Our target is FlbT, a flagellar biosynthesis repressor from Alphaproteobacteria, and our binder is a nanobody of 117 residues. Every structure and every binding outcome you will meet here is a computer prediction, not a measurement.

Here is the target sequence: MPLKLSLPRGEKLVVNGAVIKNDGPDVNLVFENQAHIMRQKDIMTLEEATSPGRRIYLAMQCAYMFTDRHAEHLSDFGSLLSEFREAAPSADPITKKIMQLAQDGDLYGALKECRKLIDYEQEILQHVQ

And here is the starting nanobody: EVQLVESGGGLVQPGGSLRLSCVGSGRVSGAYYRGWYRQAPGQEPEFLARISIFGSTKYADSVKGRFTISRDLAKSTVYLQMDYLKPEDTAVYYCNAEFYLDSEEAWGQGTQVTVSS

The predicted pose of the binder on its target:
């Protein structure tokens, strides 16, 4: 099923590791085939990656978006996730699912589950205040 | 704007050591990778080492075991420790910064390393 999306002037889009910026008028794009796509609003920035959970998201995001250095990104993801599991065993239901999704090659699914980890992490921090 | 400035180059005898520094300014703290390359006259630039925002490192096979990349985040500085230097290591050494999505690479002006008796 083709994916249709609008891309406003100045907005960035990542397609199979290529970072595209629309430098012209607003456009509508149709993707005729499958691709690893991330919209700018769904991409975590380096400035935002300030917590262990957010850093896990960033590493998985890079593994999903970029084919160049893919193994390095997965290695970073695995190391960060392992550290998180040692520090916060209570997160095992979430972190185990993240691991399973990544092992199954469902990197986008793993990325979505990492969002739940960030939410859980935020909840913990609020209770320690 | 990002600026990178290399230092620590010089003349050293074979078997010696040098430590290169690369001080960054501006938004260099947003770099996903900081790295080192070298270029001898008439040659293409050669990748040597890089360090990611997570602290993970990668080395070219030609320098693995002899060169070590490290960083000091508070000083926005990346280092290249070079041991057991050989005449073949003679080159201009450049540091770079690779940014996430928003910009291309930033490069320093280079520092000369000469390994000779």
């Amino acid at each position: 099923m083709p994916l249709k999306l609008s891309l406003p002037r100045g907005e960035k889009l990542v397609v199979n590791g290529a970072v595209i910026k629309n430098d012209g008028p607003d456009v509508n794009l149709v993707f005729e085939n499958q691709a690893h796509i991330m919209r700018q609003k769904d991409i975590m920035t380096l400035e935002e990656a300030t917590s262990p959970g957010r850093r896990i998201y960033l590493a998985m995001q890079c593994a999903y978006m970029f084919t160049d250095r893919h193994a390095e990104h997965l290695s970073d993801f695995g190391s960060l996730l392992s550290e998180f599991r040692e520090a916060a065993p209570s997160a095992d239901p979430i972190t185990k699912k993240i691991m399973q999704l990544a092992q199954d090659g469902d990197l986008y699914g793993a990325l979505k589950e990492c969002r739940k980890l960030i939410d859980y992490e935020q909840e913990i921090l609020q209770h320690v205040q | 704007e990002v600026q990178l400035v290399e230092s620590g180059g010089g003349l050293v005898q074979p078997g010696g050591s040098l430590r290169l520094s690369c001080v960054g300014s501006g938004r260099v703290s947003g770099a996903y990778y900081r790295g080192w390359y070298r270029q001898a006259p008439g040659q293409e630039p050669e990748f040597l080492a890089r360090i990611s925002i997570f602290g993970s490192t990668k080395y070219a096979d030609s320098v693995k075991g002899r060169f070590t990349i490290s960083r000091d985040l508070a000083k926005s500085t990346v280092y290249l420790q070079m041991d057991y230097l050989k005449p073949e290591d003679t080159a201009v050494y450049y540091c770079n910064a690779e940014f996430y999505l928003d910009s291309e690479e930033a490069w320093g002006q280079g520092t000369q390393v000469t390994v000779s008796s």

We number residues sequentially along each chain, without an antibody numbering scheme.

Let's see how the nanobody sits. All three of its CDR loops meet a largely helical face of the target. From CDR1, Y32 rests against the target's L46, L58, C62 and H73, and Y33 against its R69. From CDR2, I53 touches the target's L46, F54 lies across its R55, L58, A59, D76 and L80, and S56 hydrogen-bonds to its D76. The binder's R50 and K58 both meet the target's E72.

In CDR3, Y100 shares a hydrophobic patch with Y32, and L101 reaches the target's V19 and I43. The binder's E98 and D102 form salt bridges with the target's R69 and K12, respectively.

We compare each candidate with the baseline, meaning the best design so far.

## Candidate 1: positions 32 and 33

We begin with Y to W at position 32 and Y to D at position 33. Grafting these onto the baseline is predicted to loosen its grip on the target severely.

The binder's Y32 normally fits among the target's L46, L58, C62 and H73, while Y33 leans on the target's R69. The mutant has no reliable placement, so we cannot read new contacts. Tryptophan may be too bulky, or aspartate, despite a charge that complements arginine, may be a poor substitute for a ring. We cannot separate the two effects.

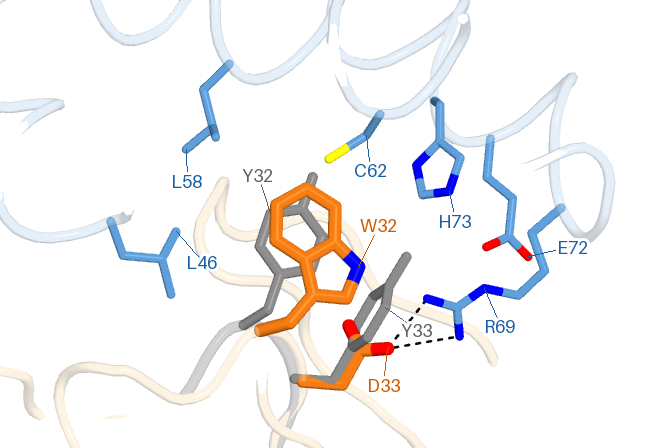
Y to W at position 32 and Y to D at position 33 near the target's L46, L58, R69 and H73, with old side chains gray, new ones orange and target residues blue. Dashes in these pictures mark polar contacts in a single prediction; a bond that most other predictions lack is treated as absent in the text.

## Candidate 2: position 100

The variant with Y to S at position 100 shows far poorer predicted binding.

In the baseline, this tyrosine covers the target's L46, L58, C62 and M65 and hydrogen-bonds to its Q61. With serine, the complex cannot be modelled with confidence. Serine keeps a hydroxyl but has neither the reach nor the nonpolar surface, so it probably leaves the patch uncovered.

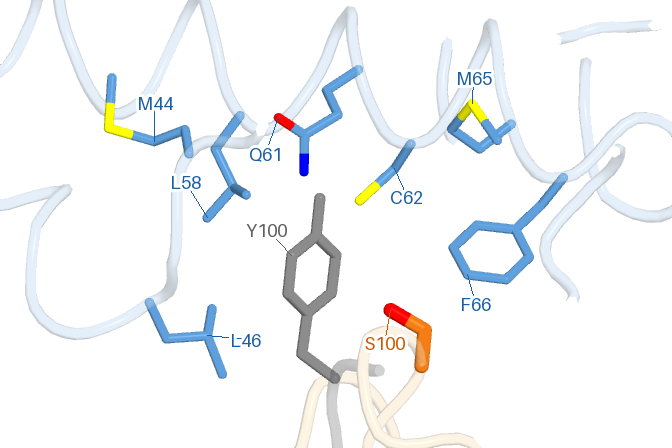
Y to S at position 100, with the target's L46, L58, Q61, C62 and M65.

## Candidate 3: positions 52 and 102

Next come S to A at position 52 and D to E at position 102. We can classify this mutant as roughly neutral for predicted affinity.

The binder's S52 only grazes the target's D76, and alanine likewise just brushes E72, H73 and D76. At position 102, the salt bridge to the target's K12 disappears, with no lasting contact in its place. Nearby packing reshuffles: the binder's Y100 loses the target's L46 and L58, while its I53 picks up L58 and its Y33 hydrogen-bonds to the target's H73. The K12 bridge seems dispensable, though these gains could mask a cost. We keep the baseline.

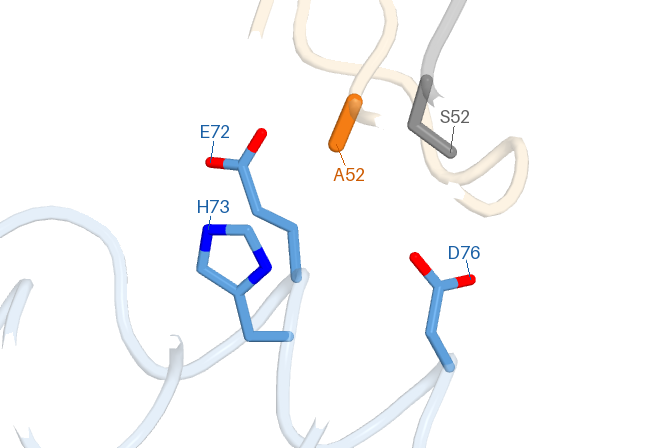
S to A at position 52, beside the target's E72, H73 and D76.

## Candidate 4: positions 32 and 100

Once we introduce Y to W at both position 32 and position 100, the modelled interaction weakens sharply.

Both binder tyrosines touch the target's L46, L58 and C62, and the double tryptophan finds no convincing fit. Two larger rings may crowd this shared patch, and position 100 also gives up its hydroxyl. Either mutation could be responsible.

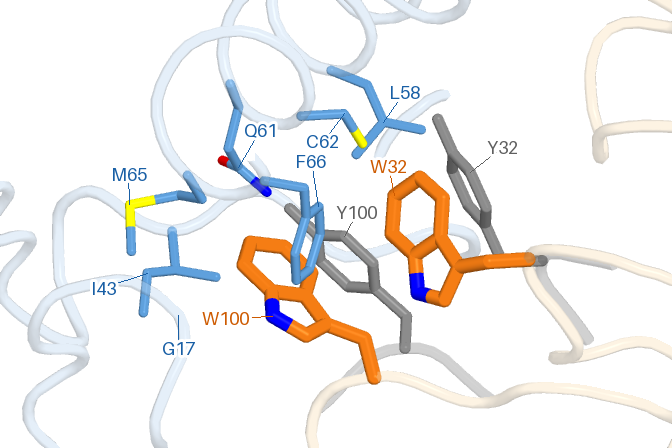
Y to W at positions 100 and 32, with the target's L58, Q61, C62, M65 and F66.

## Candidate 5: positions 50 and 100

Now, when it comes to R to Q at position 50 with Y to E at position 100, predicted binding gets much worse.

The binder's R50 lies close to the target's R69, a like charge, but also forms a salt bridge with its E72. Glutamine would remove the repulsion and the bridge together. Meanwhile, glutamate at position 100 would put a charge against the target's leucines. Both are plausible costs, but no trustworthy structure emerges to show them.

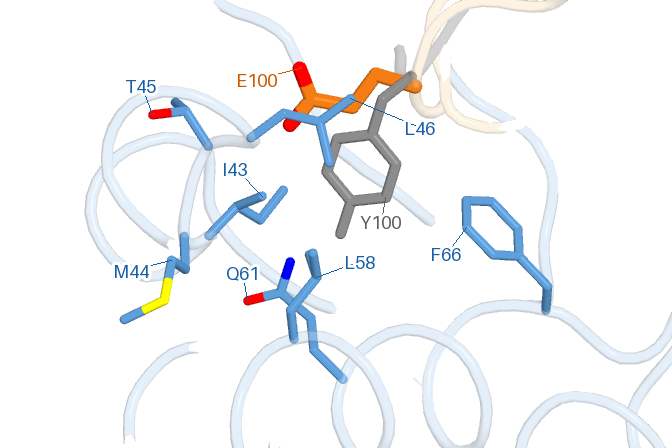
Y to E at position 100, laid onto the baseline's pose near the target's L46, L58 and Q61.

## Candidate 6: position 101

Putting L to G at position 101 into the baseline is expected to loosen its hold considerably.

The binder's leucine nestles against the target's V19 and I43, and its backbone hydrogen-bonds to the target's K12. With glycine, the placement becomes uncertain. We lose the whole side chain and add flexibility, which might also unsettle the neighbouring Y100.

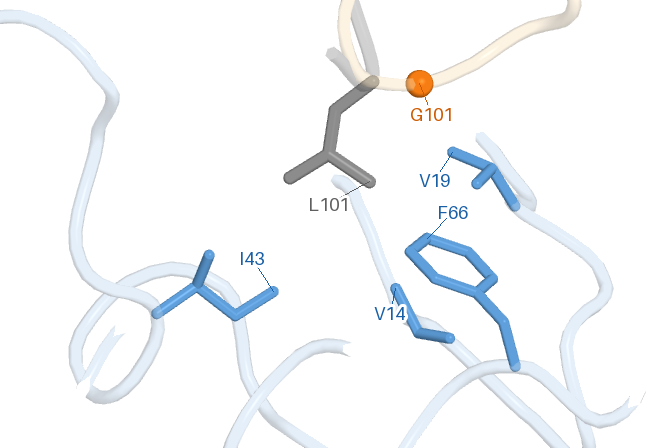
L to G at position 101, overlaid on the baseline's pose with the target's V14, V19, I43 and F66.

## Candidate 7: positions 33 and 100

The variant combining Y to N at position 33 with Y to F at position 100 shows much poorer computed binding.

Again we have no dependable complex to inspect. Asparagine removes the ring that lies against the target's R69. Phenylalanine keeps the ring at position 100 but cannot hydrogen-bond to the target's Q61 as tyrosine does. That hydroxyl may matter, but this pair alone cannot establish it.

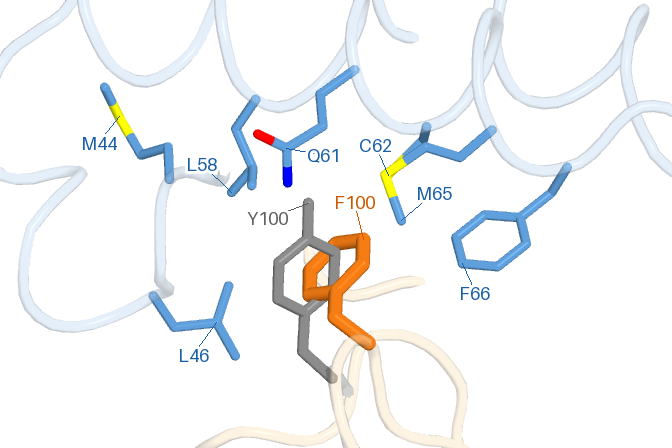
Y to F at position 100, among the target's M44, L46, L58, Q61 and C62.

## Candidate 8: position 52

Take S to H at position 52 on its own. This mutant falls in the strongly affinity-reducing class, by prediction.

The binder's serine hardly touches the target's D76, yet histidine leaves the nanobody without a credible docking position. Remember that alanine was tolerated here in candidate 3. The likely lesson is size: a residue can make little contact and still have no room to grow.

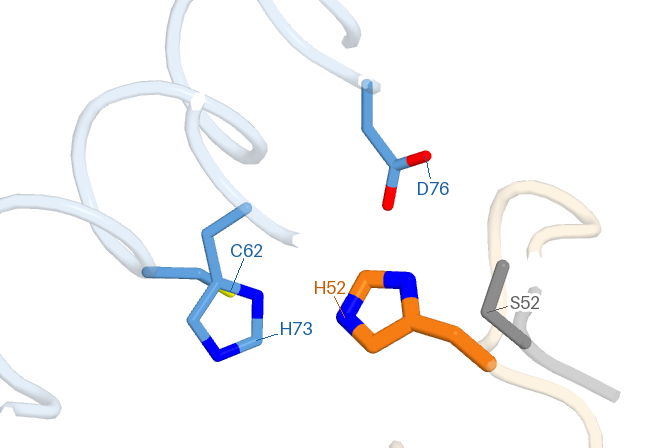
S to H at position 52, near the target's C62, H73 and D76.

## Candidate 9: position 33

Once Y to F at position 33 is introduced, the predicted interaction strengthens.

Phenylalanine keeps tyrosine's contact with the target's R69 and adds packing against its H73. The binder's S52 and the backbone of its S56 also gain hydrogen bonds to the target's D76, although F54 lets go of the target's A59 and Y100 of its M65. Dropping the hydroxyl may let the ring settle closer and bring CDR2 along. This becomes our baseline.

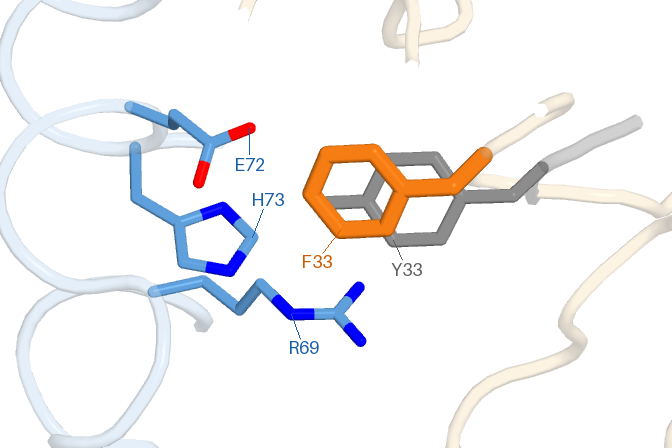
Y to F at position 33, with the target's R69, E72 and H73.

## Candidate 10: positions 30 and 50

As for G to I at position 30 with R to W at position 50, modelled binding gets far worse.

Here we can see the new contacts. Isoleucine rests on the target's L46, which glycine scarcely reached, and the binder's F54 regains the target's A59. Tryptophan lies against the target's E72, but the salt bridge is gone, as is the contact with its R69. Losing that bridge is a plausible cause, consistent with candidate 5, though neither candidate changes position 50 alone.

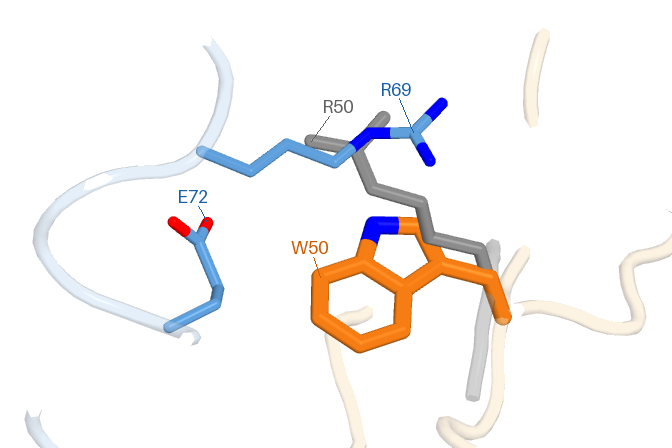
R to W at position 50, beside the target's R69 and E72.

## Candidate 11: position 98

Grafting E to K at position 98 onto the baseline greatly loosens its predicted grip.

The binder's glutamate pairs with the target's R69, and the lysine mutant has no well-defined bound arrangement. Reversing the charge presumably turns attraction into repulsion, at an arginine that already has the binder's R50 close by.

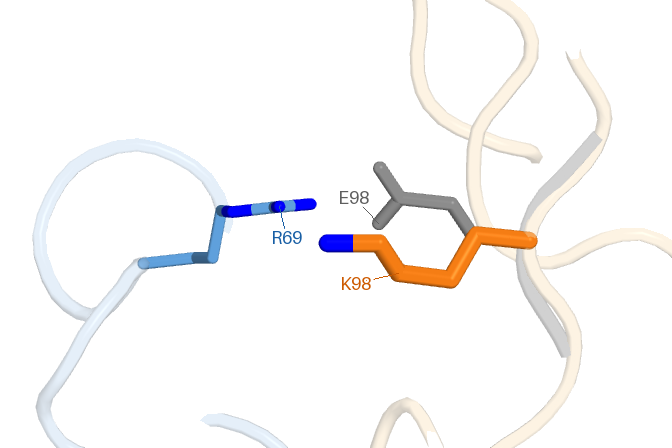
E to K at position 98, placed on the baseline's pose next to the target's R69.

## Candidate 12: positions 30 and 99

The variant with G to R at position 30 and F to L at position 99 shows better predicted binding.

Where glycine only skimmed the target's L46, arginine reaches its E47 and forms a salt bridge. The binder's F33 also extends its packing to the target's E72. Position 99 makes no persistent target contact as either residue. The new bridge is the visible explanation, but leucine could help indirectly by shaping CDR3. We carry both mutations forward in the new baseline.

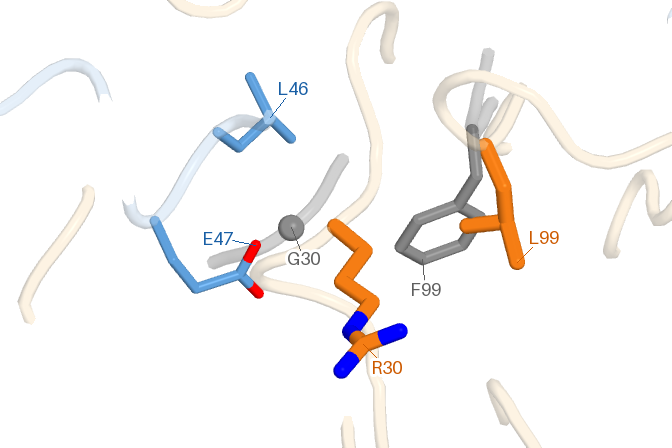
G to R at position 30 and F to L at position 99, with the target's L46 and E47.

## Candidate 13: position 54

For F to I at position 54, the computed classification is strongly affinity-reducing.

The binder's phenylalanine spans the target's R55, L58, D76 and L80, and with isoleucine no convincing complex is found. Hydrophobicity alone appears insufficient. A shorter, branched side chain probably cannot cover what a flat ring does.

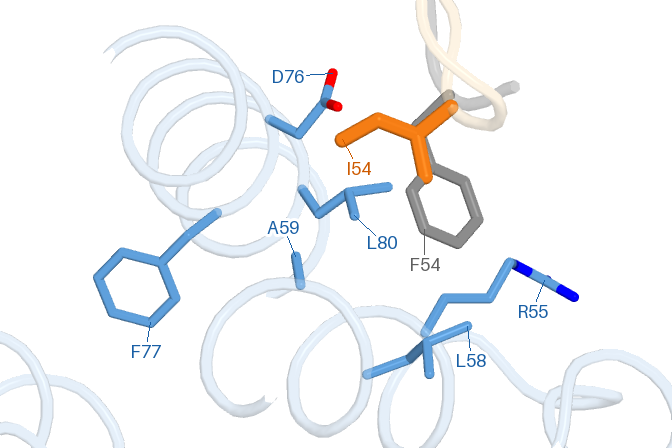
F to I at position 54, superimposed on the baseline's pose among the target's R55, L58, D76 and L80.

## Candidate 14: positions 33 and 100

Once we introduce F to Y at position 33 and Y to W at position 100, the interaction is expected to weaken substantially.

Back as tyrosine, position 33 keeps the target's R69 but loses E72 and H73. The binder's S56 also loses hydrogen bonds involving the target's E72 and D76. In this baseline, Y100 hydrogen-bonds to the target's Q61 and the backbone of its M44. Tryptophan spreads further, reaching the target's I43 and M65, but makes neither bond.

So broader packing does not guarantee a better prediction. The lost bonds may contribute, but we are also undoing the helpful mutation from candidate 9.

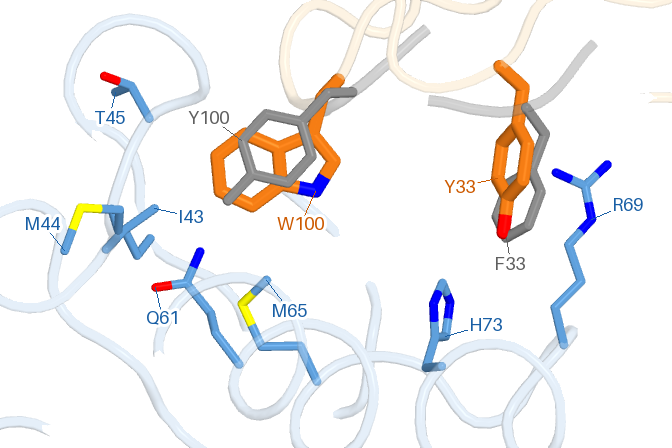
Y to W at position 100 and F to Y at position 33, with the target's M44, Q61, M65, R69 and H73.

## Candidate 15: positions 100 and 101

When it comes to Y to F at position 100 with L to I at position 101, predicted binding gets much worse.

These look conservative, yet the complex no longer resolves reliably. Phenylalanine lacks the hydroxyl for bonding to the target's M44 and Q61. Isoleucine branches closer to the backbone than leucine, which may spoil the fit against the target's I43 and F66. We cannot say which matters more.

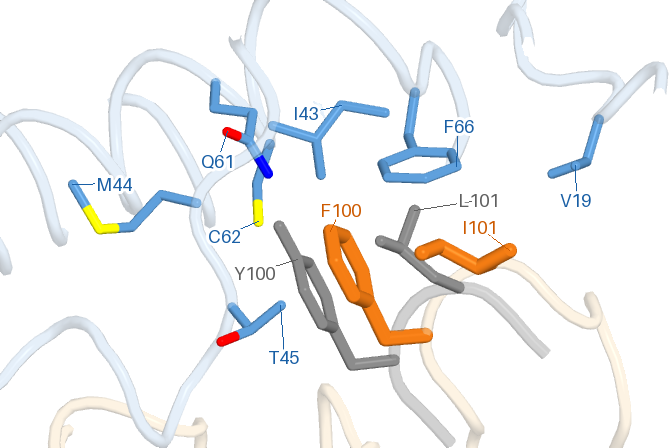
Y to F at position 100 and L to I at position 101, near the target's I43, M44, Q61 and F66.

## What the predictions favor

Our best design is candidate 12, which carries G to R at position 30, Y to F at position 33 and F to L at position 99. Its interface is modelled with confidence, and it is predicted to bind far better than the starting nanobody.

Here is its sequence: EVQLVESGGGLVQPGGSLRLSCVGSGRVSRAYFRGWYRQAPGQEPEFLARISIFGSTKYADSVKGRFTISRDLAKSTVYLQMDYLKPEDTAVYYCNAELYLDSEEAWGQGTQVTVSS

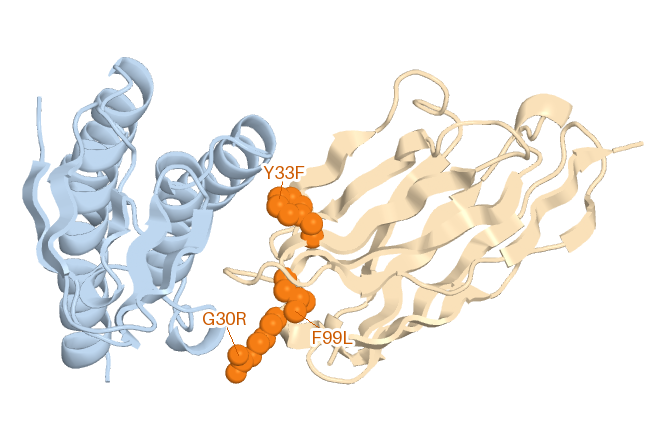
The final complex, with the target pale blue, the binder pale orange and the side chains that differ from the start as orange spheres.

So what does this target want? The predictions favor aromatic rings of particular shapes on the binder. Tyrosines at positions 32 and 100 meet the target's hydrophobic patch around L46 and C62, with Y100 also hydrogen-bonding to its M44 and Q61. Phenylalanine at position 33 lies along the target's R69, E72 and H73, and another at position 54 covers its L58 and L80. Leucine at position 101 suits the target's I43 and F66.

Around those, they favor matched charges: the binder's R30 with the target's E47, R50 with E72, and E98 with R69. Position 52 is best kept small, and the serines at 52 and 56 can bond to the target's D76.

They argue against bulk at position 52, a positive charge at 98, trading the ring at 54 for isoleucine, and stripping down the side chains at 100 or 101. Every candidate that replaces Y32, R50 or Y100 also fares far worse in the models, although among these only Y to S at position 100 is tested alone.